The target is a DUF7683 domain-containing protein from an unclassified Streptomyces, possibly just one domain of it: MIIYVVTEFDKATEELLSEVQLENPDGTELAQLFNEPLNTFVNSYPIGTKEAEALATRYGLKFDLTKNNYFLDPYSEGA

The starting binder is a nanobody, numbered sequentially along its chain: DVQLQASGGGSVQAGGSLRLSCVASQNVSSFDSLGWYRQVPGSQRERVALILNGRPYYAGSVEGRFTISRDNAKNSIYLQMNNLKPEDSAVYYCRARSGSAYWGQGTQVTVSS

Backbone model:
């Protein structure tokens, strides 16, 4: 099973501030948002303005792109 | 204030194994997120493995090779690293989060070819 986590880093300090798991994610839609095939959608992906708007609408997330960097991080559930 | 003490790093040849440990100063069951991150100089800190709501998760680059676990009785988090590759060389940091995030000191892992 794949989960998707939005990670938040402070731009100035590079400190990891938060980790928010997306509820009921659609992996195909997420891969399309980041212009990736689903079968290679396994890295850490920066969230820019366009991605942030889509994620805010779909998942109710809040972004402050002037202050923080955000990434969409897919994870595989382990055995 | 929560303290995390990481250990178990070292030098190993490719294909080898290491086990990292992280001891918390308070009960690890009180955190909603426990994890390991790694950093190579000049690069951003990279996620490795995460226990979230009691379930283990892995970055794709380590899936099948690394295992994260916890031992509530010992207030400890572990990372078992098998089939190590030179690209796994980094400083590894443990992390615990419940509202605020707490980090351990890094422990160096060096994998030689």
């Amino acid at each position: 099973m794949i989960i998707y986590v939005v990670t938040e880093f402070d731009k100035a300090t590079e400190e990891l501030l938060s980790e928010v798991q997306l509820e009921n994610p659609d992996g195909t839609e997420l891969a399309q948002l980041f212009n990736e095939p689903l079968n290679t959608f396994v890295n850490s992906y920066p969230i820019g303005t366009k991605e942030a708007e889509a994620l805010a609408t779909r998942y109710g997330l809040k972004f402050d792109l002037t202050k923080n960097n955000y990434f969409l991080d897919p994870y595989s559930e382990g055995a | 204030d929560v303290q995390l003490q990481a250990s178990g790093g070292g030098s190993v040849q490719a294909g080898g194994s290491l086990r990292l440990s992280c001891v918390a100063s308070q009960n690890v069951s009180s955190f909603d997120s426990l994890g390991w991150y790694r950093q190579v100089p000049g690069s951003q800190r990279e996620r490795v493995a995460l226990i979230l709501n009691g379930r283990p998760y892995y970055a794709g680059s380590v899936e099948g090779r690394f295992t994260i676990s916890r031992d509530n009785a010992k207030n400890s988090i572990y990372l078992q690293m098998n089939n190590l590759k030179p690209e796994d060389s980094a400083v590894y940091y443990c992390r615990a989060r419940s509202g605020s995030a707490y980090w351990g000191q890094g422990t160096q892992v060096t994998v030689s070819s």

All structures and binding changes here are computed rather than measured, reflecting how a predictive model rates each variant's interface.

## Round 1: Positions 58 and 97

Problem: In the binder's CDR2 loop, Y58 forms a backbone hydrogen bond with target S76 and rests against G78. In CDR3, R97 contacts target S18. What do Y58→P and R97→A do?

Solution: The variant ranks lower, so the starting design remains the parent sequence. No reliable complex emerges. Proline lacks a backbone NH and may disrupt the pairing with S76, though either replacement could be responsible.

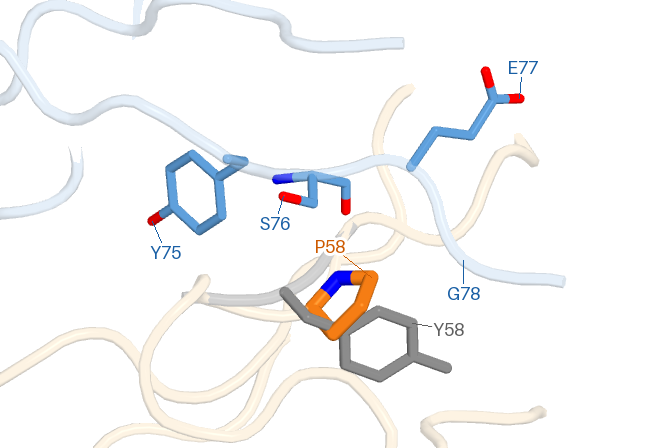
Y58→P, overlaid on the parent's pose near target S76 and G78, with the old side chain gray, the new one orange and target residues blue. Each close-up shows one of several predicted models, with close polar atoms joined by dashes; the text counts only contacts that most of the models share.

## Round 2: Positions 58 and 59

Problem: Beside Y58, binder A59 grazes target Y75. How do Y58→N and A59→L fare?

Solution: Predicted binding is weaker, and both are dropped. The pose is uncertain, leaving no contacts to explain why.

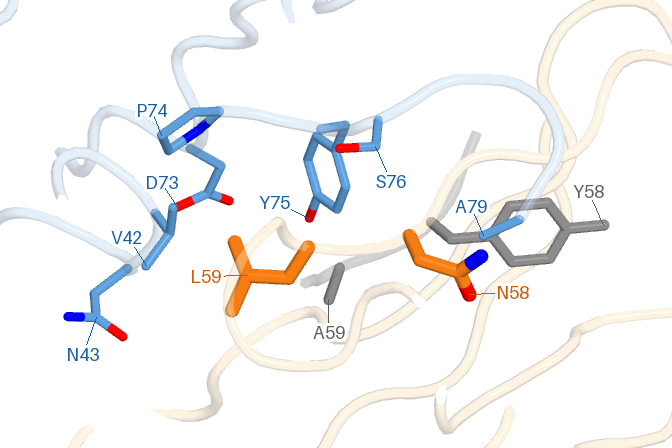
Y58→N and A59→L near target P74, Y75 and S76.

## Round 3: Positions 52 and 57

Problem: In CDR2, L52 touches target Q21, while Y57 lies against target I3, Y75 and E77. What follows from L52→W and Y57→F?

Solution: This is a poorer predicted binder, so the parent sequence stays. No dependable pose results. Phenylalanine removes only a hydroxyl, making tryptophan's bulk the likelier suspect.

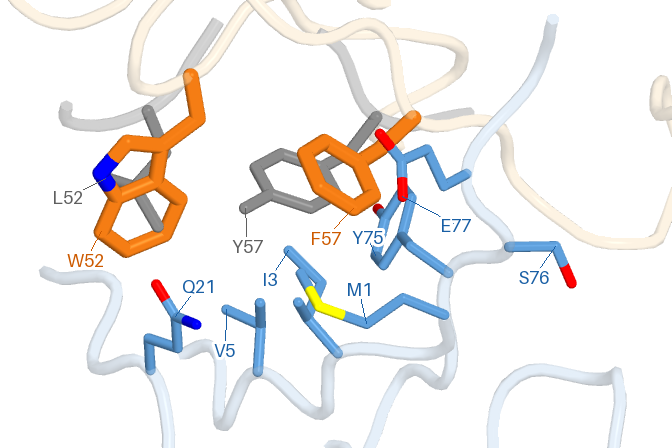
L52→W and Y57→F near target I3, Q21 and Y75.

## Round 4: Positions 33 and 101

Problem: S33 in CDR1 hydrogen-bonds to target E19, and A101 in CDR3 brushes target L16. Do S33→T and A101→D help?

Solution: The pair is inferior by the score and is discarded. Its placement is unclear, but threonine may crowd E19, or aspartate's charge may suit the nonpolar L16 poorly.

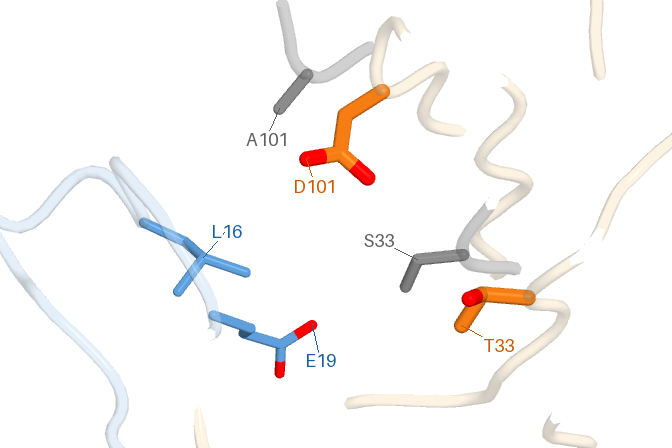
S33→T and A101→D near target L16 and E19.

## Round 5: Positions 50 and 97

Problem: L50 in CDR2 sits against target Y75, and R97 against target S18. What about L50→Y with R97→H?

Solution: They are predicted to diminish binding, and neither is kept. Without a trustworthy pose, the cause remains open.

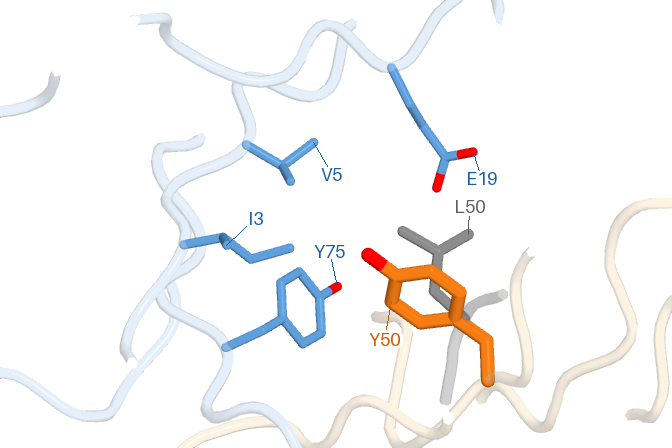
L50→Y near target V5, E19 and Y75.

## Round 6: Positions 56 and 97

Problem: P56 in CDR2 shares a backbone hydrogen bond with target G78. What happens when P56→A accompanies R97→L, beside target S18?

Solution: The variant ranks higher and becomes the parent sequence. L97 contacts both S18 and E19, while A56 only skims target S76 through G78. Leucine may fit this strand more snugly than a long, flexible arginine, but the two replacements share the credit.

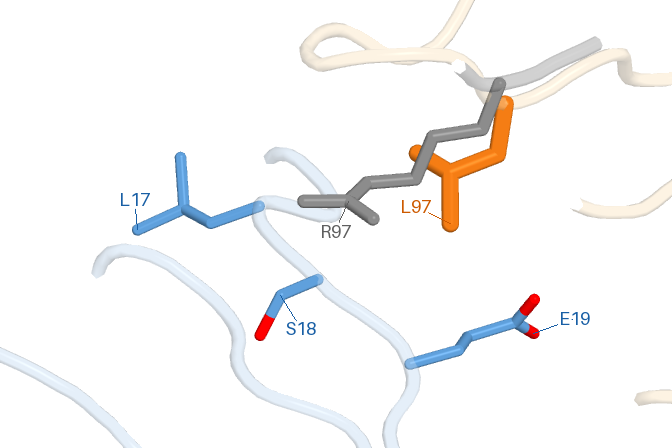
R97→L near target L17, S18 and E19.

## Round 7: Positions 50 and 58

Problem: Binder L50 still meets target Y75, and Y58 bonds to target S76 and touches G78. Is there room for L50→F and Y58→W?

Solution: Predicted binding is far weaker, and both are rejected. The model cannot place the binder reliably, perhaps because the larger rings crowd the target's strand.

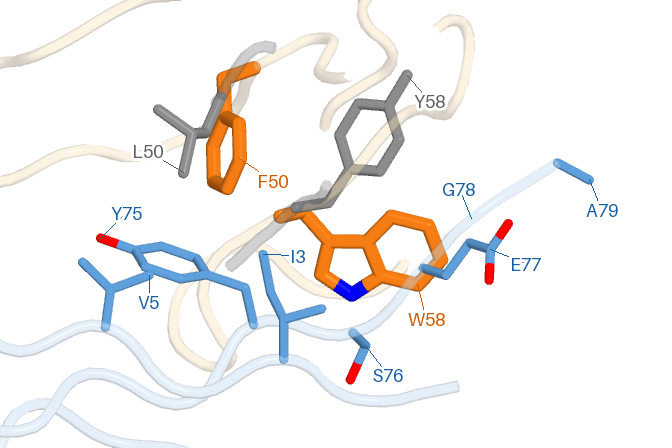
L50→F and Y58→W near target Y75, S76 and G78.

## Round 8: Position 57

Problem: Binder Y57 now touches target I3, Y75, S76 and E77. What does Y57→T change?

Solution: It ranks about level with the parent sequence, which keeps its tyrosine. T57 reaches the same four residues, suggesting that the ring is dispensable.

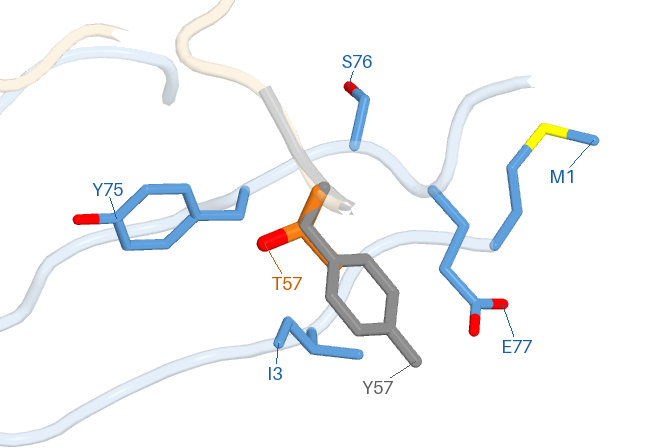
Y57→T near target I3, Y75 and E77.

## Round 9: Positions 52 and 97

Problem: Binder L52 contacts target Q21, and L97 lies along target S18 and E19. How do L52→F and L97→E perform?

Solution: They yield a much poorer predicted binder and are set aside. The pose is unresolved. Glutamate could repel E19, while phenylalanine could be too large at 52.

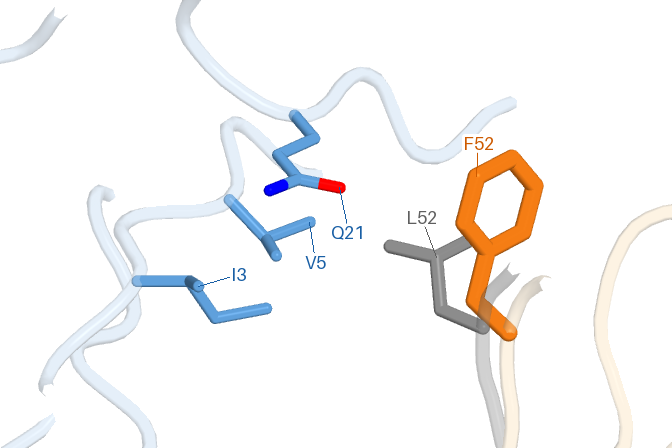
L52→F, overlaid on the parent's pose near target I3, V5 and Q21.

## Round 10: Positions 50 and 56

Problem: Binder L50 leans on target Y75, while A56 lightly touches target S76 through G78. What comes of L50→H and A56→T?

Solution: The variant ranks far lower and goes no further. No convincing complex forms, possibly because a polar ring substitutes badly for leucine, though threonine may contribute.

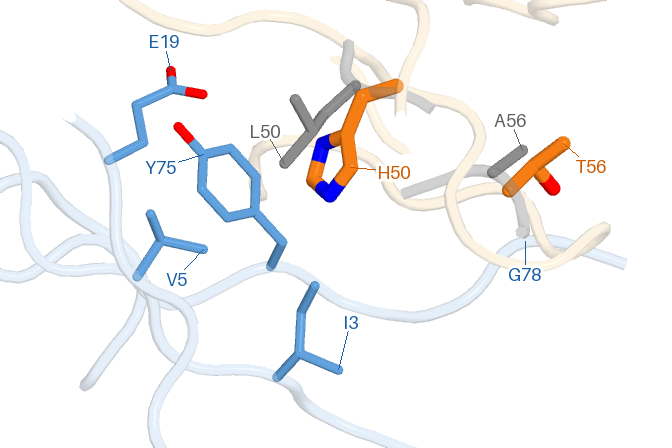
L50→H and A56→T near target E19, Y75 and G78.

## Round 11: Positions 58 and 97

Problem: Binder Y58 engages target S76 and G78, and L97 covers target S18 and E19. What is the effect of Y58→I with L97→A?

Solution: The pair is greatly inferior by the score, leaving the parent sequence unchanged. The pose is unreliable. Both side chains shrink, so either site could have lost useful packing.

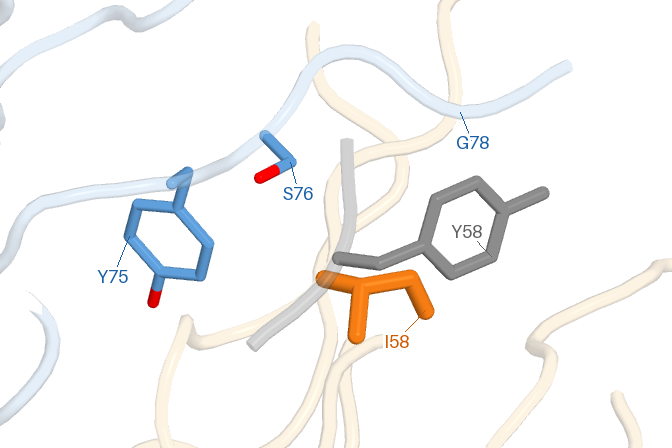
Y58→I near target Y75, S76 and G78.

## Round 12: Positions 58 and 101

Problem: Binder A101 now rests against target L16. What if Y58→I, at target S76 and G78, comes with A101→S?

Solution: Predicted binding is far stronger, making this the new parent sequence. I58 loses G78 but retains the backbone pairing with S76. S101 still touches L16 and adds a hydrogen bond to its backbone. Binder Y37 gains target F9, and L97 trades target E19 for L17.

Neither replacement is isolated, but isoleucine is evidently acceptable here, perhaps because branched side chains favor strand geometry. That casts suspicion on L97→A in round 11.

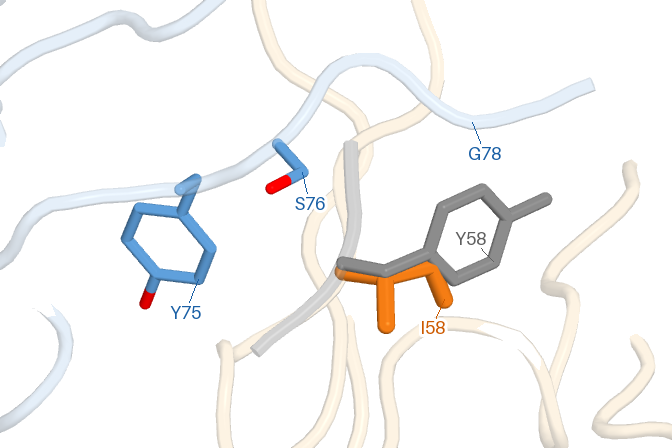
Y58→I beside target Y75, S76 and G78.

## Round 13: Positions 50 and 57

Problem: Binder L50 and Y57 both touch target Y75, with Y57 also reaching I3 and E77. Do L50→W and Y57→K suit this surface?

Solution: They are predicted to diminish binding sharply and are not retained. There is no credible pose to inspect. Every ring tried at 50 has accompanied a loss, hinting at limited space, although each had a partner replacement.

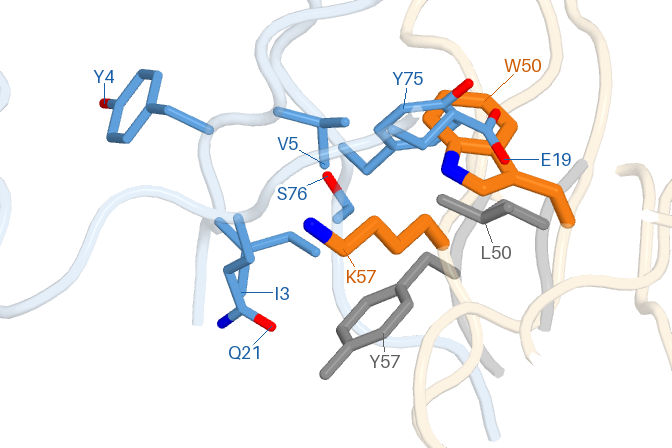
L50→W and Y57→K, overlaid on the parent's pose near target I3, V5 and Y75.

## Round 14: Position 97

Problem: Binder L97 sits against target L17 and S18. What does restoring arginine, L97→R, do?

Solution: The variant ranks much lower, so leucine stays. Although the pose is uncertain, this lone replacement shows that position 97 matters. A medium-sized nonpolar side chain probably fits best, consistent with the losses involving alanine, histidine and glutamate.

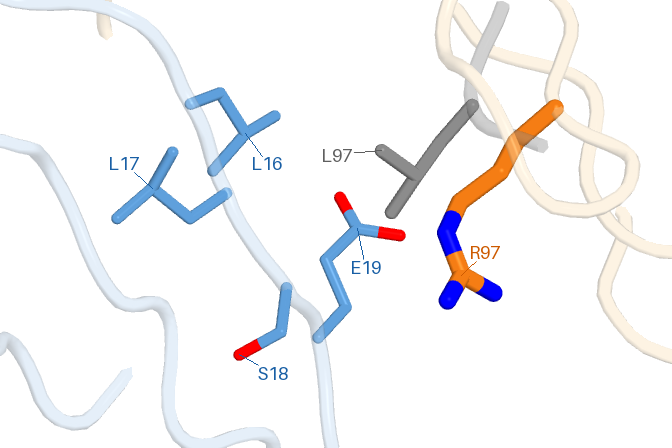
L97→R near target L17, S18 and E19.

## Round 15: Position 33

Problem: Binder S33 hydrogen-bonds to target E19. Can S33→Y fill that role?

Solution: This is a far poorer predicted binder, and serine remains. No firm pose emerges. Tyrosine carries its hydroxyl much farther out, so it probably overshoots or crowds E19.

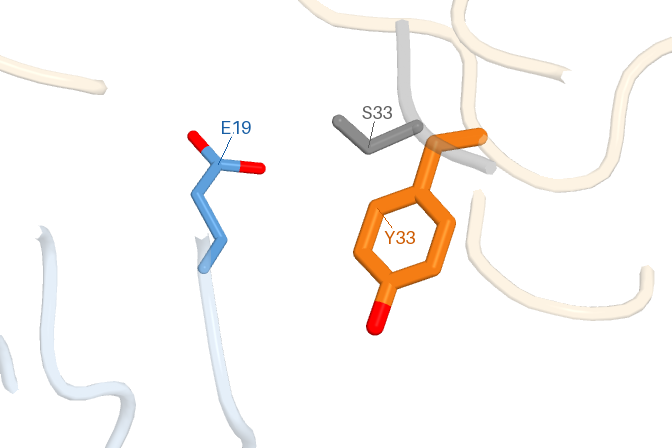
S33→Y near target E19.

## Round 16: Position 57

Problem: Binder Y57 contacts target I3, Y75 and E77. How does Y57→L compare?

Solution: It is predicted to boost binding and joins the parent sequence. L57 keeps all three contacts. Binder L50 and L52 gain target E19, and L52 also reaches V5, while the Y37 contact with F9 and the S101 hydrogen bond disappear. Leucine may let CDR2 settle closer while offering more nonpolar surface than threonine.

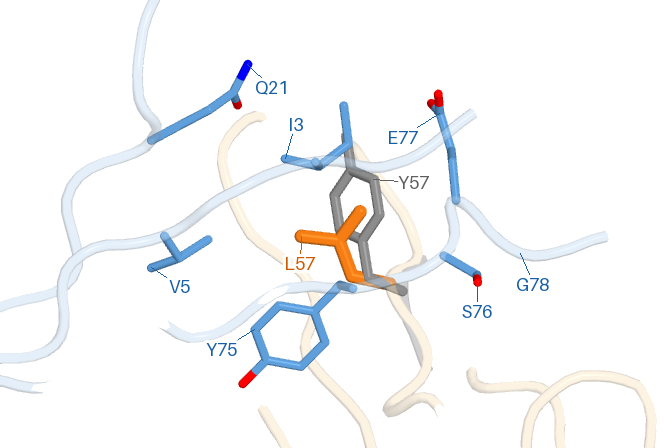
Y57→L near target I3, Y75 and E77.

## Round 17: Position 100

Problem: S100 in CDR3 makes only glancing contact with target E15. Does S100→P matter?

Solution: The score is essentially unchanged, and the parent sequence stands. Proline touches E15 just as lightly, suggesting that this position contributes little.

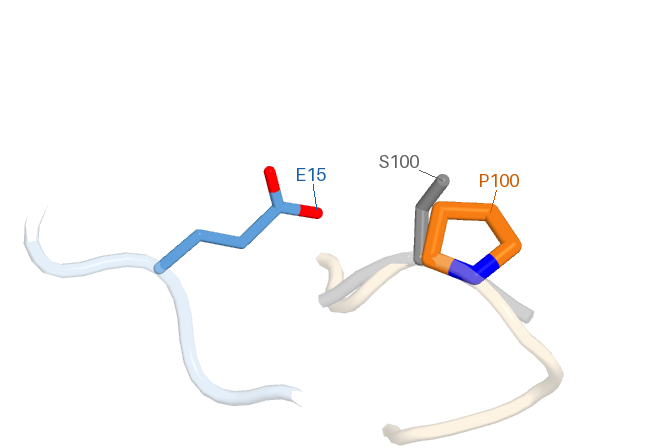
S100→P near target E15.

## What this target wants

The best design comes from round 16 and carries P56→A, Y57→L, Y58→I, R97→L and A101→S. It ranks far higher than the start, with a confidently predicted interface.

Its sequence is: DVQLQASGGGSVQAGGSLRLSCVASQNVSSFDSLGWYRQVPGSQRERVALILNGRALIAGSVEGRFTISRDNAKNSIYLQMNNLKPEDSAVYYCRALSGSSYWGQGTQVTVSS

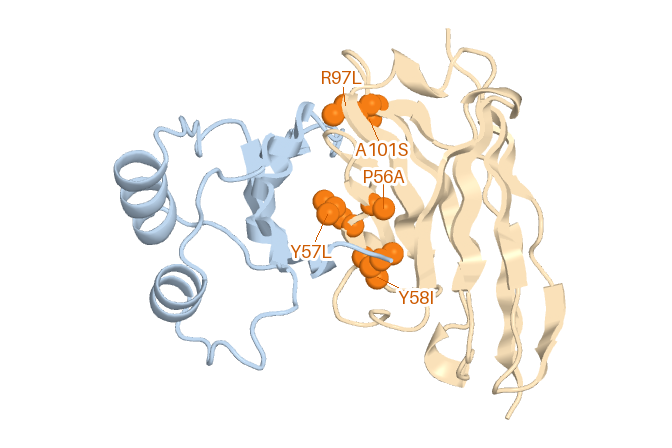
The final complex, with the target pale blue, the binder pale orange and side chains that differ from the start as orange spheres.

The predictions favor a CDR2 that pairs backbone to backbone with the target, through binder A56 to target G78 and binder I58 to target S76. Alongside, leucines at binder positions 50, 52 and 57 cover target I3, V5, E19, Q21 and Y75. In CDR3, the favored residues are leucine at 97, against target L17 and S18, and a small serine at 101, against target L16.

Polar anchors complete the modelled interface. Binder R47, R55 and R95 form salt bridges with target D73, E77 and E19, respectively, though none was varied. Binder S33 hydrogen-bonds to E19, and N53 to Q21.

The predictions argue most clearly against tyrosine at 33 and arginine at 97. Rings at 50 or 52, proline, asparagine or tryptophan at 58, and aspartate at 101 also look unfavorable, but were tried only in pairs. Overall, the predictions favor compact nonpolar side chains along the target's strands, with the backbone pairing and polar anchors preserved.